# Side-chain chemistry of a minibinder against a molybdopterin oxidoreductase

A surface that mixes nonpolar patches, exposed strand backbone and positive charges asks a binder to exclude water in some places while supplying polar partners close by. Such was the site on this target, a molybdopterin oxidoreductase from Eubacteriales, whose sequence may represent a single domain. The binder was a helical protein of 91 residues.

Target sequence: MEKQIICIQCPVGCSVTVKHDGQNIKGISGNKCSKGKFYVQSEFICSNRVLTSTVLCKTEKGILPLPVKTDGEIPLHLLRDAVTQLRKNTYTAPVKTGDKICSDILGTGIDVVATKDLL

Starting binder sequence: HPKSFLEEIIEEYAKKAEQAGGDEDDLIQVVDNILFIYEKSSGRVKPIAKESLKEIEEIASKNKRIEKLLKKMLKAKSDEDFEELFDKFWV

Computed backbone of the complex, before any changes:
Amino acid sequence: MEKQIICIQCPVGCSVTVKHDGQNIKGISGNKCSKGKFYVQSEFICSNRVLTSTVLCKTEKGILPLPVKTDGEIPLHLLRDAVTQLRKNTYTAPVKTGDKICSDILGTGIDVVATKDLL
Amino acid sequence: HPKSFLEEIIEEYAKKAEQAGGDEDDLIQVVDNILFIYEKSSGRVKPIAKESLKEIEEIASKNKRIEKLLKKMLKAKSDEDFEELFDKFWV
Repeated sequence: MEKQIICIQCPVGCSVTVKHDGQNIKGISGNKCSKGKFYVQSEFICSNRVLTSTVLCKTEKGILPLPVKTDGEIPLHLLRDAVTQLRKNTYTAPVKTGDKICSDILGTGIDVVATKDLL
Repeated sequence: HPKSFLEEIIEEYAKKAEQAGGDEDDLIQVVDNILFIYEKSSGRVKPIAKESLKEIEEIASKNKRIEKLLKKMLKAKSDEDFEELFDKFWV
């Protein structure tokens, strides 16, 4: 598998290709200096993202999708598992933007909040 | 036609795809959310969700892996094939 990561260590902005098997790096190419290689290794292993997801929410009008997000960054490798965990439940209106729908997702210490109102 | 709640959500995800700038990890989240709405919707929302994925394909031209996935998804003959392609992508 291949993933491209843009190195931000210098103004060149190399597009570095990472060959990997999901969790382990198998090769790095396209870097123009050793700093680029190190940066990409760190980003691949330690990269974090805010999860943006959609879950089901029960309302008086029926079950509707509710957009949600993590209230902070979680490790990139947890994103799919977090989506799976969130979608095990059907949530219940009323819900307002910012309401906590799940606390401490996957033991990260990060909560999940609604990003849209459903009444 | 006023936009439905579902159409508004799809448009918000399309905007997030534009902001991703070809980043695979950001684009895959958008595709997942639109696919989820597709699976849970009927009628006019399904073609709107598919059209949004087509627009995202153009944005994804900087990421050949996602572009290739979206091209295959848009050509899928059944909803089951459509979903199976995406499940294999997000590993």

All structures and outcomes described here came from computation, and none was measured experimentally. At each step, a script introduced one or more mutations into the best design so far, the incumbent, and the variant was compared with it. Mutated positions always belong to the binder.

## Helices 1 and 2 and their surroundings

The first step combined I to L at position 9, in helix 1, with I to L at position 56, in helix 3. I9 had rested against target P67 and K116, while I56 had no lasting target contact. Predicted binding was essentially unchanged, and the starting design remained the incumbent. L9 met target P65 and P67, and binder E8 lost its salt bridge to target K116. Both sites appeared to tolerate an aliphatic side chain with different branching.

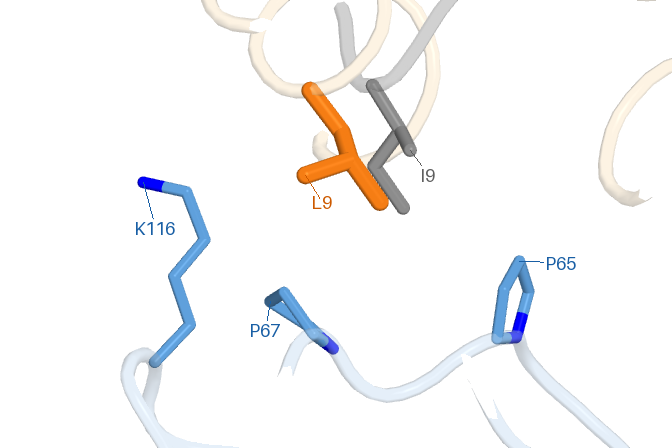
I to L at position 9 near target P65, P67 and K116, with the old side chain gray, the new one orange and target residues blue. In every panel, a dashed line is a polar contact in that particular model; a bond that most other predictions lack is treated as absent in the text.

Next came D to W at loop position 23 and F to L at position 36, in helix 2. D23 had paired with target R49, and F36 had covered target T54, V55, L56 and R87. Predicted binding was greatly reduced, and the complex could not be modelled reliably. Losing either the charge pair or the broad aromatic surface could have been responsible.

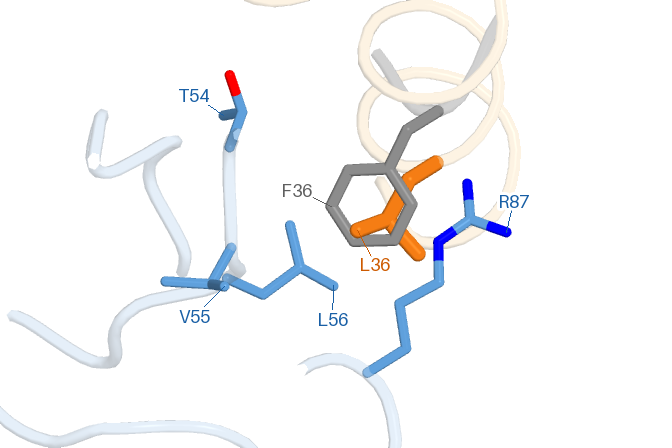
F to L at position 36, with target T54, V55, L56 and R87.

D to R at position 25, in helix 2, replaced an acid that had formed salt bridges with target K3 and R49 and touched target L76. The mutation reduced predicted binding. R25 still reached L76 but brought a positive charge close to K3, so attraction had probably become repulsion. A new salt bridge between binder D87 and target R80 did not compensate.

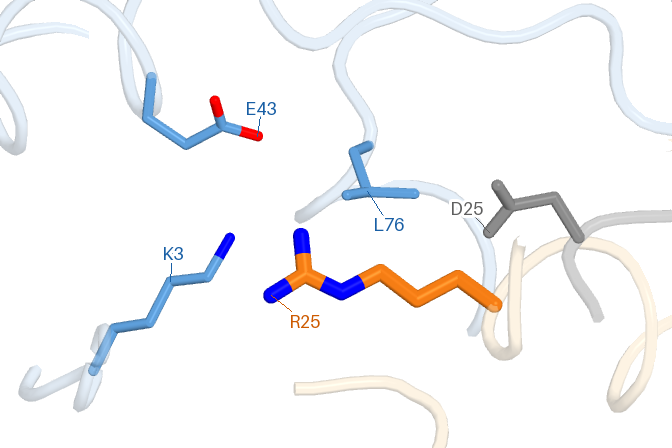
D to R at position 25, with target K3, E43 and L76 and the old binder superposed on the new pose.

Y to H at position 38 altered a helix 2 residue with no persistent target contact. Predicted binding was reduced. H38 made no such contact either, leaving the result unexplained at the interface, although the smaller ring may have supported the fold less well.

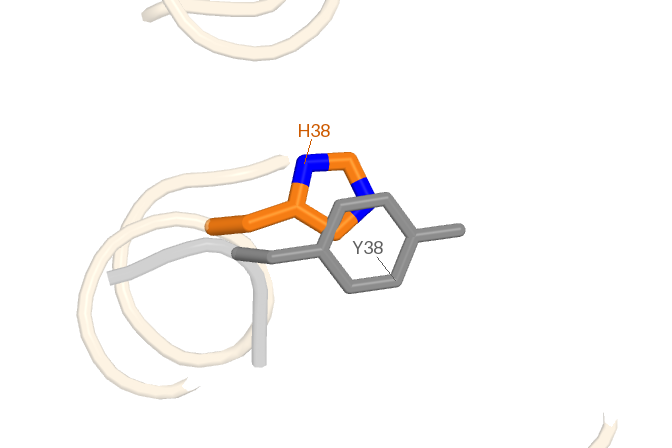
Y to H at position 38, with no target residue near enough to show.

The following step paired E to L at position 12, in helix 1, with F to G at position 36. E12 had formed a salt bridge with target K116, and F36 had lain across target T54 to L56 and R87. A large reduction in predicted binding followed, with no dependable placement of the binder. Glycine offers no side chain and tends to destabilize helices, but its effect could not be separated from that of the lost charge.

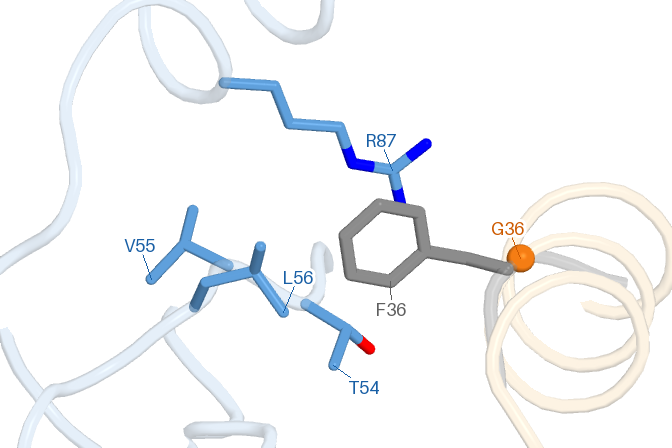
F to G at position 36, with target T54, V55, L56 and R87 and the variant superposed on the earlier pose.

## The binder's two ends

F to L at position 5, near the start of helix 1, removed a ring that had leaned on target K116 and L118. Predicted binding was reduced. L5 kept only the K116 contact, and binder K16 and I37 drew away from target T52 and P65, respectively. Leucine was probably too short to span the patch.

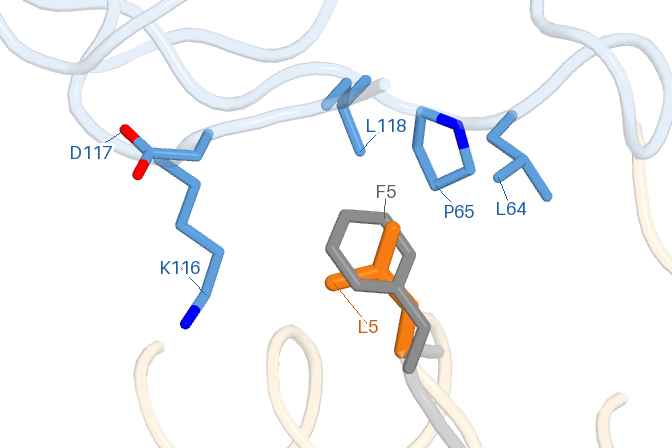
F to L at position 5, with target L64, P65 and K116 to L118.

F to D at position 5 replaced the same ring, lying against target K116 and L118, with an acid. This too reduced predicted binding. D5 merely grazed target D117 and made no salt bridge with K116, suggesting that the position needed nonpolar bulk more than charge.

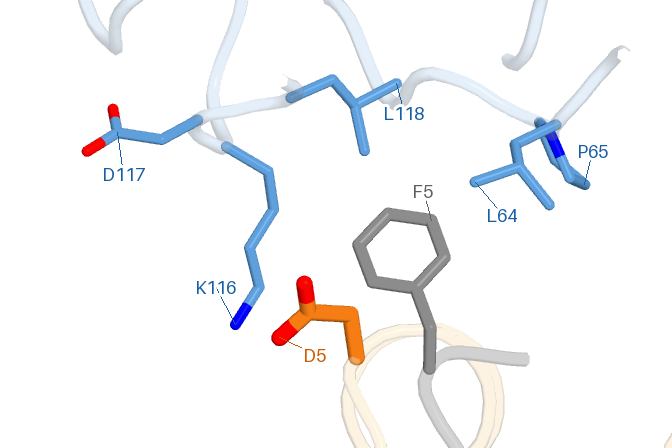
F to D at position 5, with target L64, P65 and K116 to L118.

In helix 5, D to N at position 87 neutralized a residue that had only brushed target R80. Predicted binding was reduced, although N87 made much the same marginal contact. Because the two side chains are similar in shape, the likely cause was the loss of longer-range attraction to the arginine.

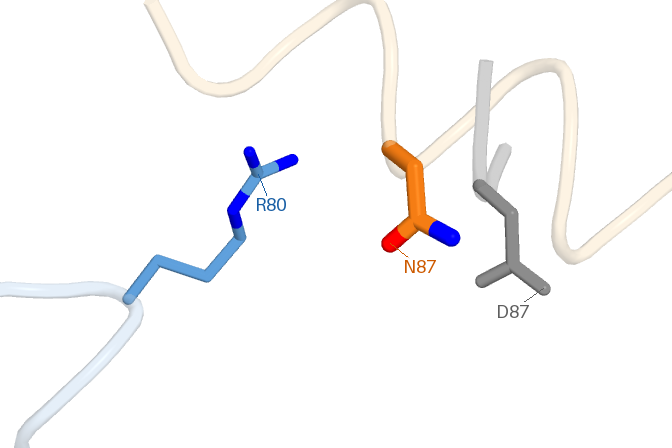
D to N at position 87, with target R80.

E to W at position 8, in helix 1, was tested with W to Y at position 90, in the terminal loop. E8 had paired with target K116, while W90 had touched target L79, R80 and V83 and made a backbone hydrogen bond to R80. Together they reduced predicted binding. W8 lay against K116, which also lost its salt bridge to binder E12, and Y90 touched only R80. Weaker charge pairing and thinner nonpolar coverage were both plausible causes.

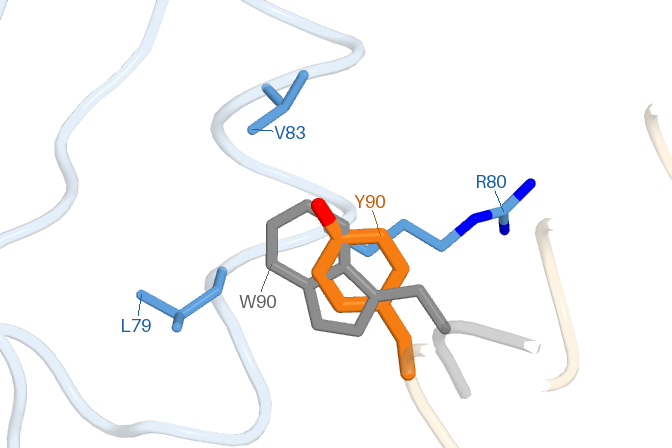
W to Y at position 90, with target L79, R80 and V83 and the old binder superposed on the new pose.

## Along the target's strands

D to L at position 32, in helix 2, removed the salt-bridge partner of target R87. Predicted binding was sharply reduced, and no trustworthy model of the complex emerged. As the only mutation in this step, it suggested that the arginine needed a countercharge when the binder covered it.

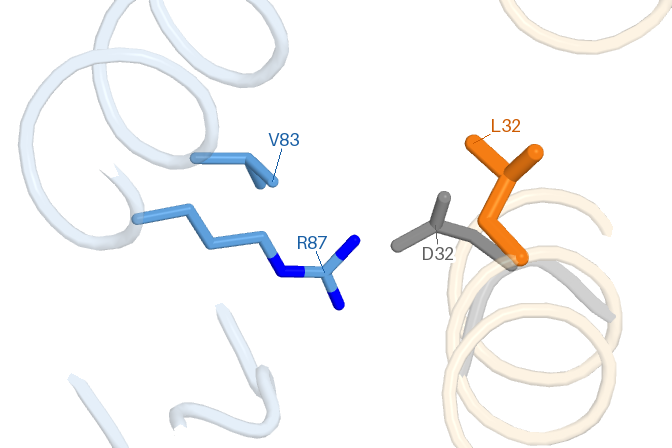
D to L at position 32, with target V83 and R87.

Helix 1 then received L to A at position 6 and Y to F at position 13. L6 had touched target P65, while Y13 had touched target T52 and hydrogen-bonded to T54 and the S53 backbone. The pair left predicted binding about the same and was not kept. A6 still reached P65, and F13 retained T52 but lost the hydrogen bonds. These bonds were either dispensable or offset by other shifts, such as a new contact between binder F5 and target P67.

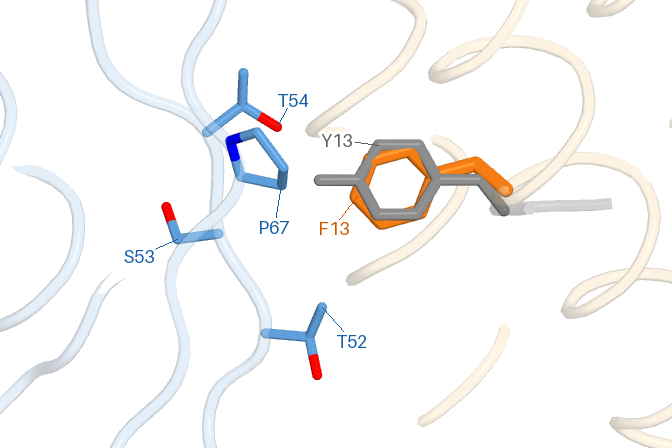
Y to F at position 13, with target T52, S53, T54 and P67.

L to T at position 6 again changed the residue resting on target P65. Predicted binding was improved, and this variant became the incumbent. T6 kept the P65 contact, binder N33 and I37 settled against target T54, and binder D87 formed a salt bridge with target R80. Binder K16 lost its contact with target T52, and binder W90 its hydrogen bond to R80. The local contact did not explain the gain, which may have reflected a small reseating of the binder.

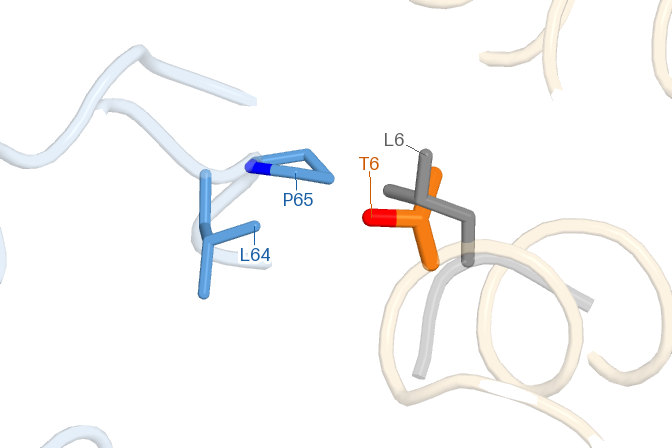
L to T at position 6, with target L64 and P65.

F to Y at position 5 added a hydroxyl to a ring that, in the new incumbent, touched target L64, K116 and L118. No appreciable change in predicted binding resulted, so the incumbent stood. Y5 kept those contacts, reached target P65 and hydrogen-bonded to its backbone. The bond may only have repaid the cost of taking the hydroxyl out of water.

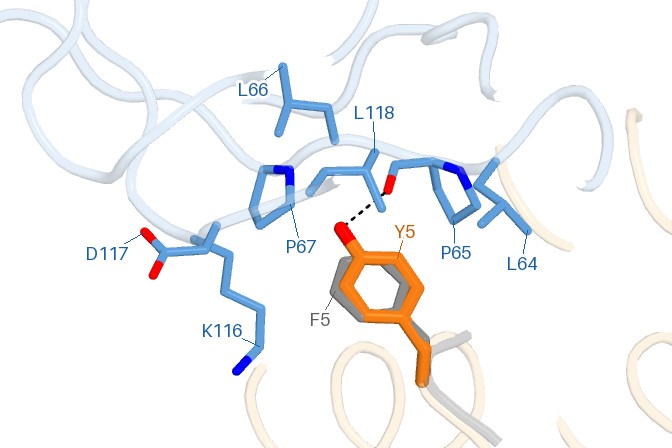
F to Y at position 5, with target L64 to P67 and K116 to L118.

S to G at position 61 affected a helix 3 residue that stood clear of the target. Predicted binding was virtually unchanged, and the mutation was dropped. G61 also stayed out of contact, and the fold apparently tolerated it.

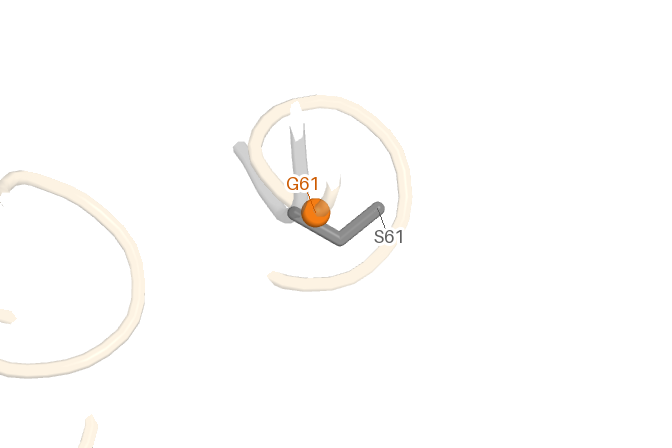
S to G at position 61, with no target residue close enough to show.

F to Y at position 5 returned alongside Q to K at position 19, also in helix 1. F5 had touched target L64, K116 and L118, whereas Q19 had no regular target partner. Predicted binding stayed level, and neither mutation was kept. Y5 again bonded to the target P65 backbone, while K19 found no partner, so the added charge seemed to matter little.

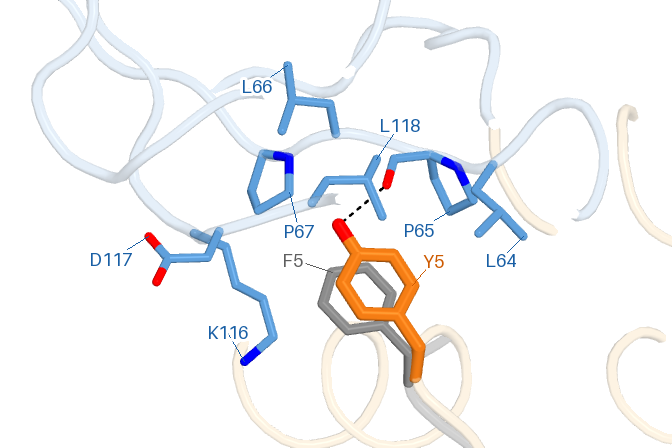
F to Y at position 5, with target L64 to P67 and K116 to L118 and the old binder superposed on the new pose.

F to K at position 36 replaced the ring covering target T54, V55, L56 and R87. Predicted binding was greatly reduced, and the binder's position became uncertain. Lysine would have removed the flat nonpolar surface and placed a positive charge beside R87. This single mutation showed the position's sensitivity, and loss of the ring was also a feature of both earlier variants here.

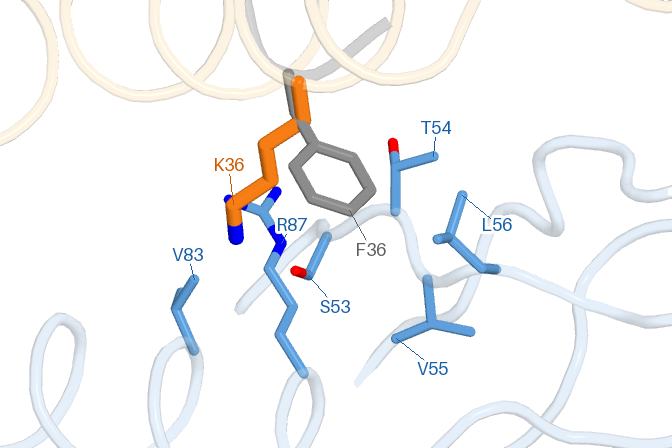
F to K at position 36, with target S53 to L56, V83 and R87 and the variant superposed on the earlier pose.

## Helix 1 and positions behind the contact face

I to H at position 56 changed a helix 3 residue that had not engaged the target. Predicted binding was reduced, though H56 likewise remained apart from it. Since leucine had been tolerated here, the binder's own packing may have required an aliphatic side chain.

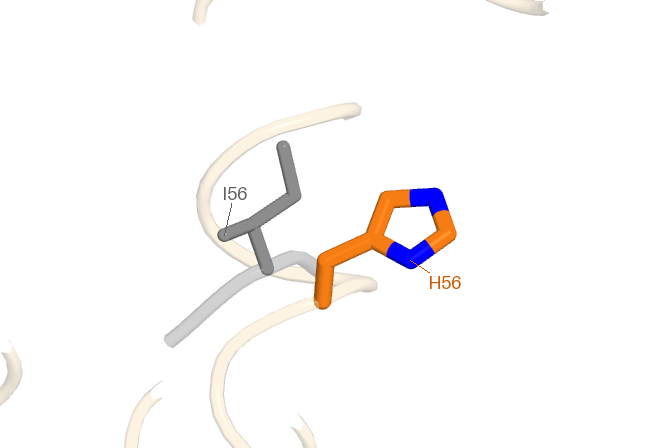
I to H at position 56, with no target residue within drawing range.

F to Y at position 5 was next combined with F to M at position 82, in helix 5. F5 had touched target L64, K116 and L118, while F82 had no sustained target contact. Predicted binding was greatly improved, and both mutations joined T6 in the incumbent. Y5 again bonded to the target P65 backbone, and M82 stayed off the target. Binder K16 and D25 regained contacts with target T52 and K3, respectively, and binder R65 hydrogen-bonded to the target E2 backbone, while binder N33 and I37 no longer nestled against target T54. Since Y5 alone had been neutral, the gain appeared to need M82, perhaps through repacking of the helices. Whether it also needed Y5 was not tested.

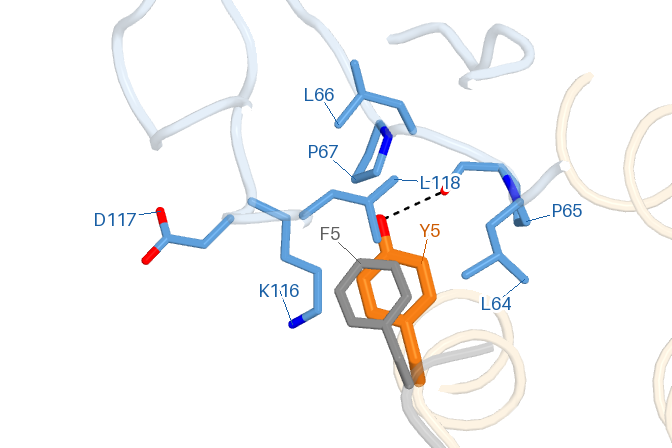
F to Y at position 5, with target L64 to P67 and K116 to L118.

I to V at position 28 shortened a helix 2 residue that had no consistent target contact. Predicted binding was reduced, and the incumbent was retained. V28 remained away from the target, but binder R65 lost its contacts with target E2. Removing a methyl group may have loosened the internal packing that positioned them.

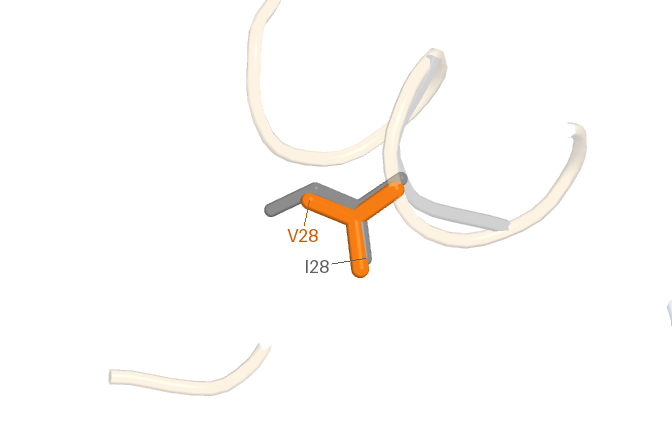
I to V at position 28, with no neighboring target residue to show.

## The interface as a whole

The best design carried Y5, T6 and M82. Its predicted binding was greatly improved over the start, and its interface was modelled with confidence.

Final binder sequence: HPKSYTEEIIEEYAKKAEQAGGDEDDLIQVVDNILFIYEKSSGRVKPIAKESLKEIEEIASKNKRIEKLLKKMLKAKSDEDMEELFDKFWV

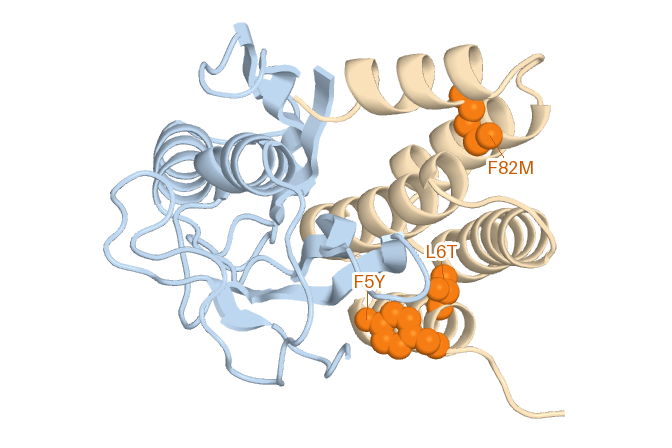
The final complex, with the target pale blue, the binder pale orange and side chains that differ from the start as orange spheres.

The predictions favored a binder anchored by helix 2, with F36 over target T54 to L56 and the acid D32 paired with target R87. Binder Q29 and N33 hydrogen-bonded to the target's strand backbone throughout, although neither was varied. Acids also suited binder position 25, near target K3 and R49, and position 87, near target R80. Binder E8, E12, D23 and W90 made complementary contacts but were mutated only in pairs, so their individual worth remained uncertain.

In helix 1, the predictions favored an aromatic ring at position 5, against target L64, K116 and L118, and threonine at position 6, beside target P65. Behind the interface, they favored keeping I28, Y38 and an aliphatic residue at position 56, and placing methionine at position 82 in the presence of Y5. They weighed against positive charge at positions 25 and 36, loss of the acid at 32 or 87, and replacement of the rings at 5 and 36 with smaller or charged side chains.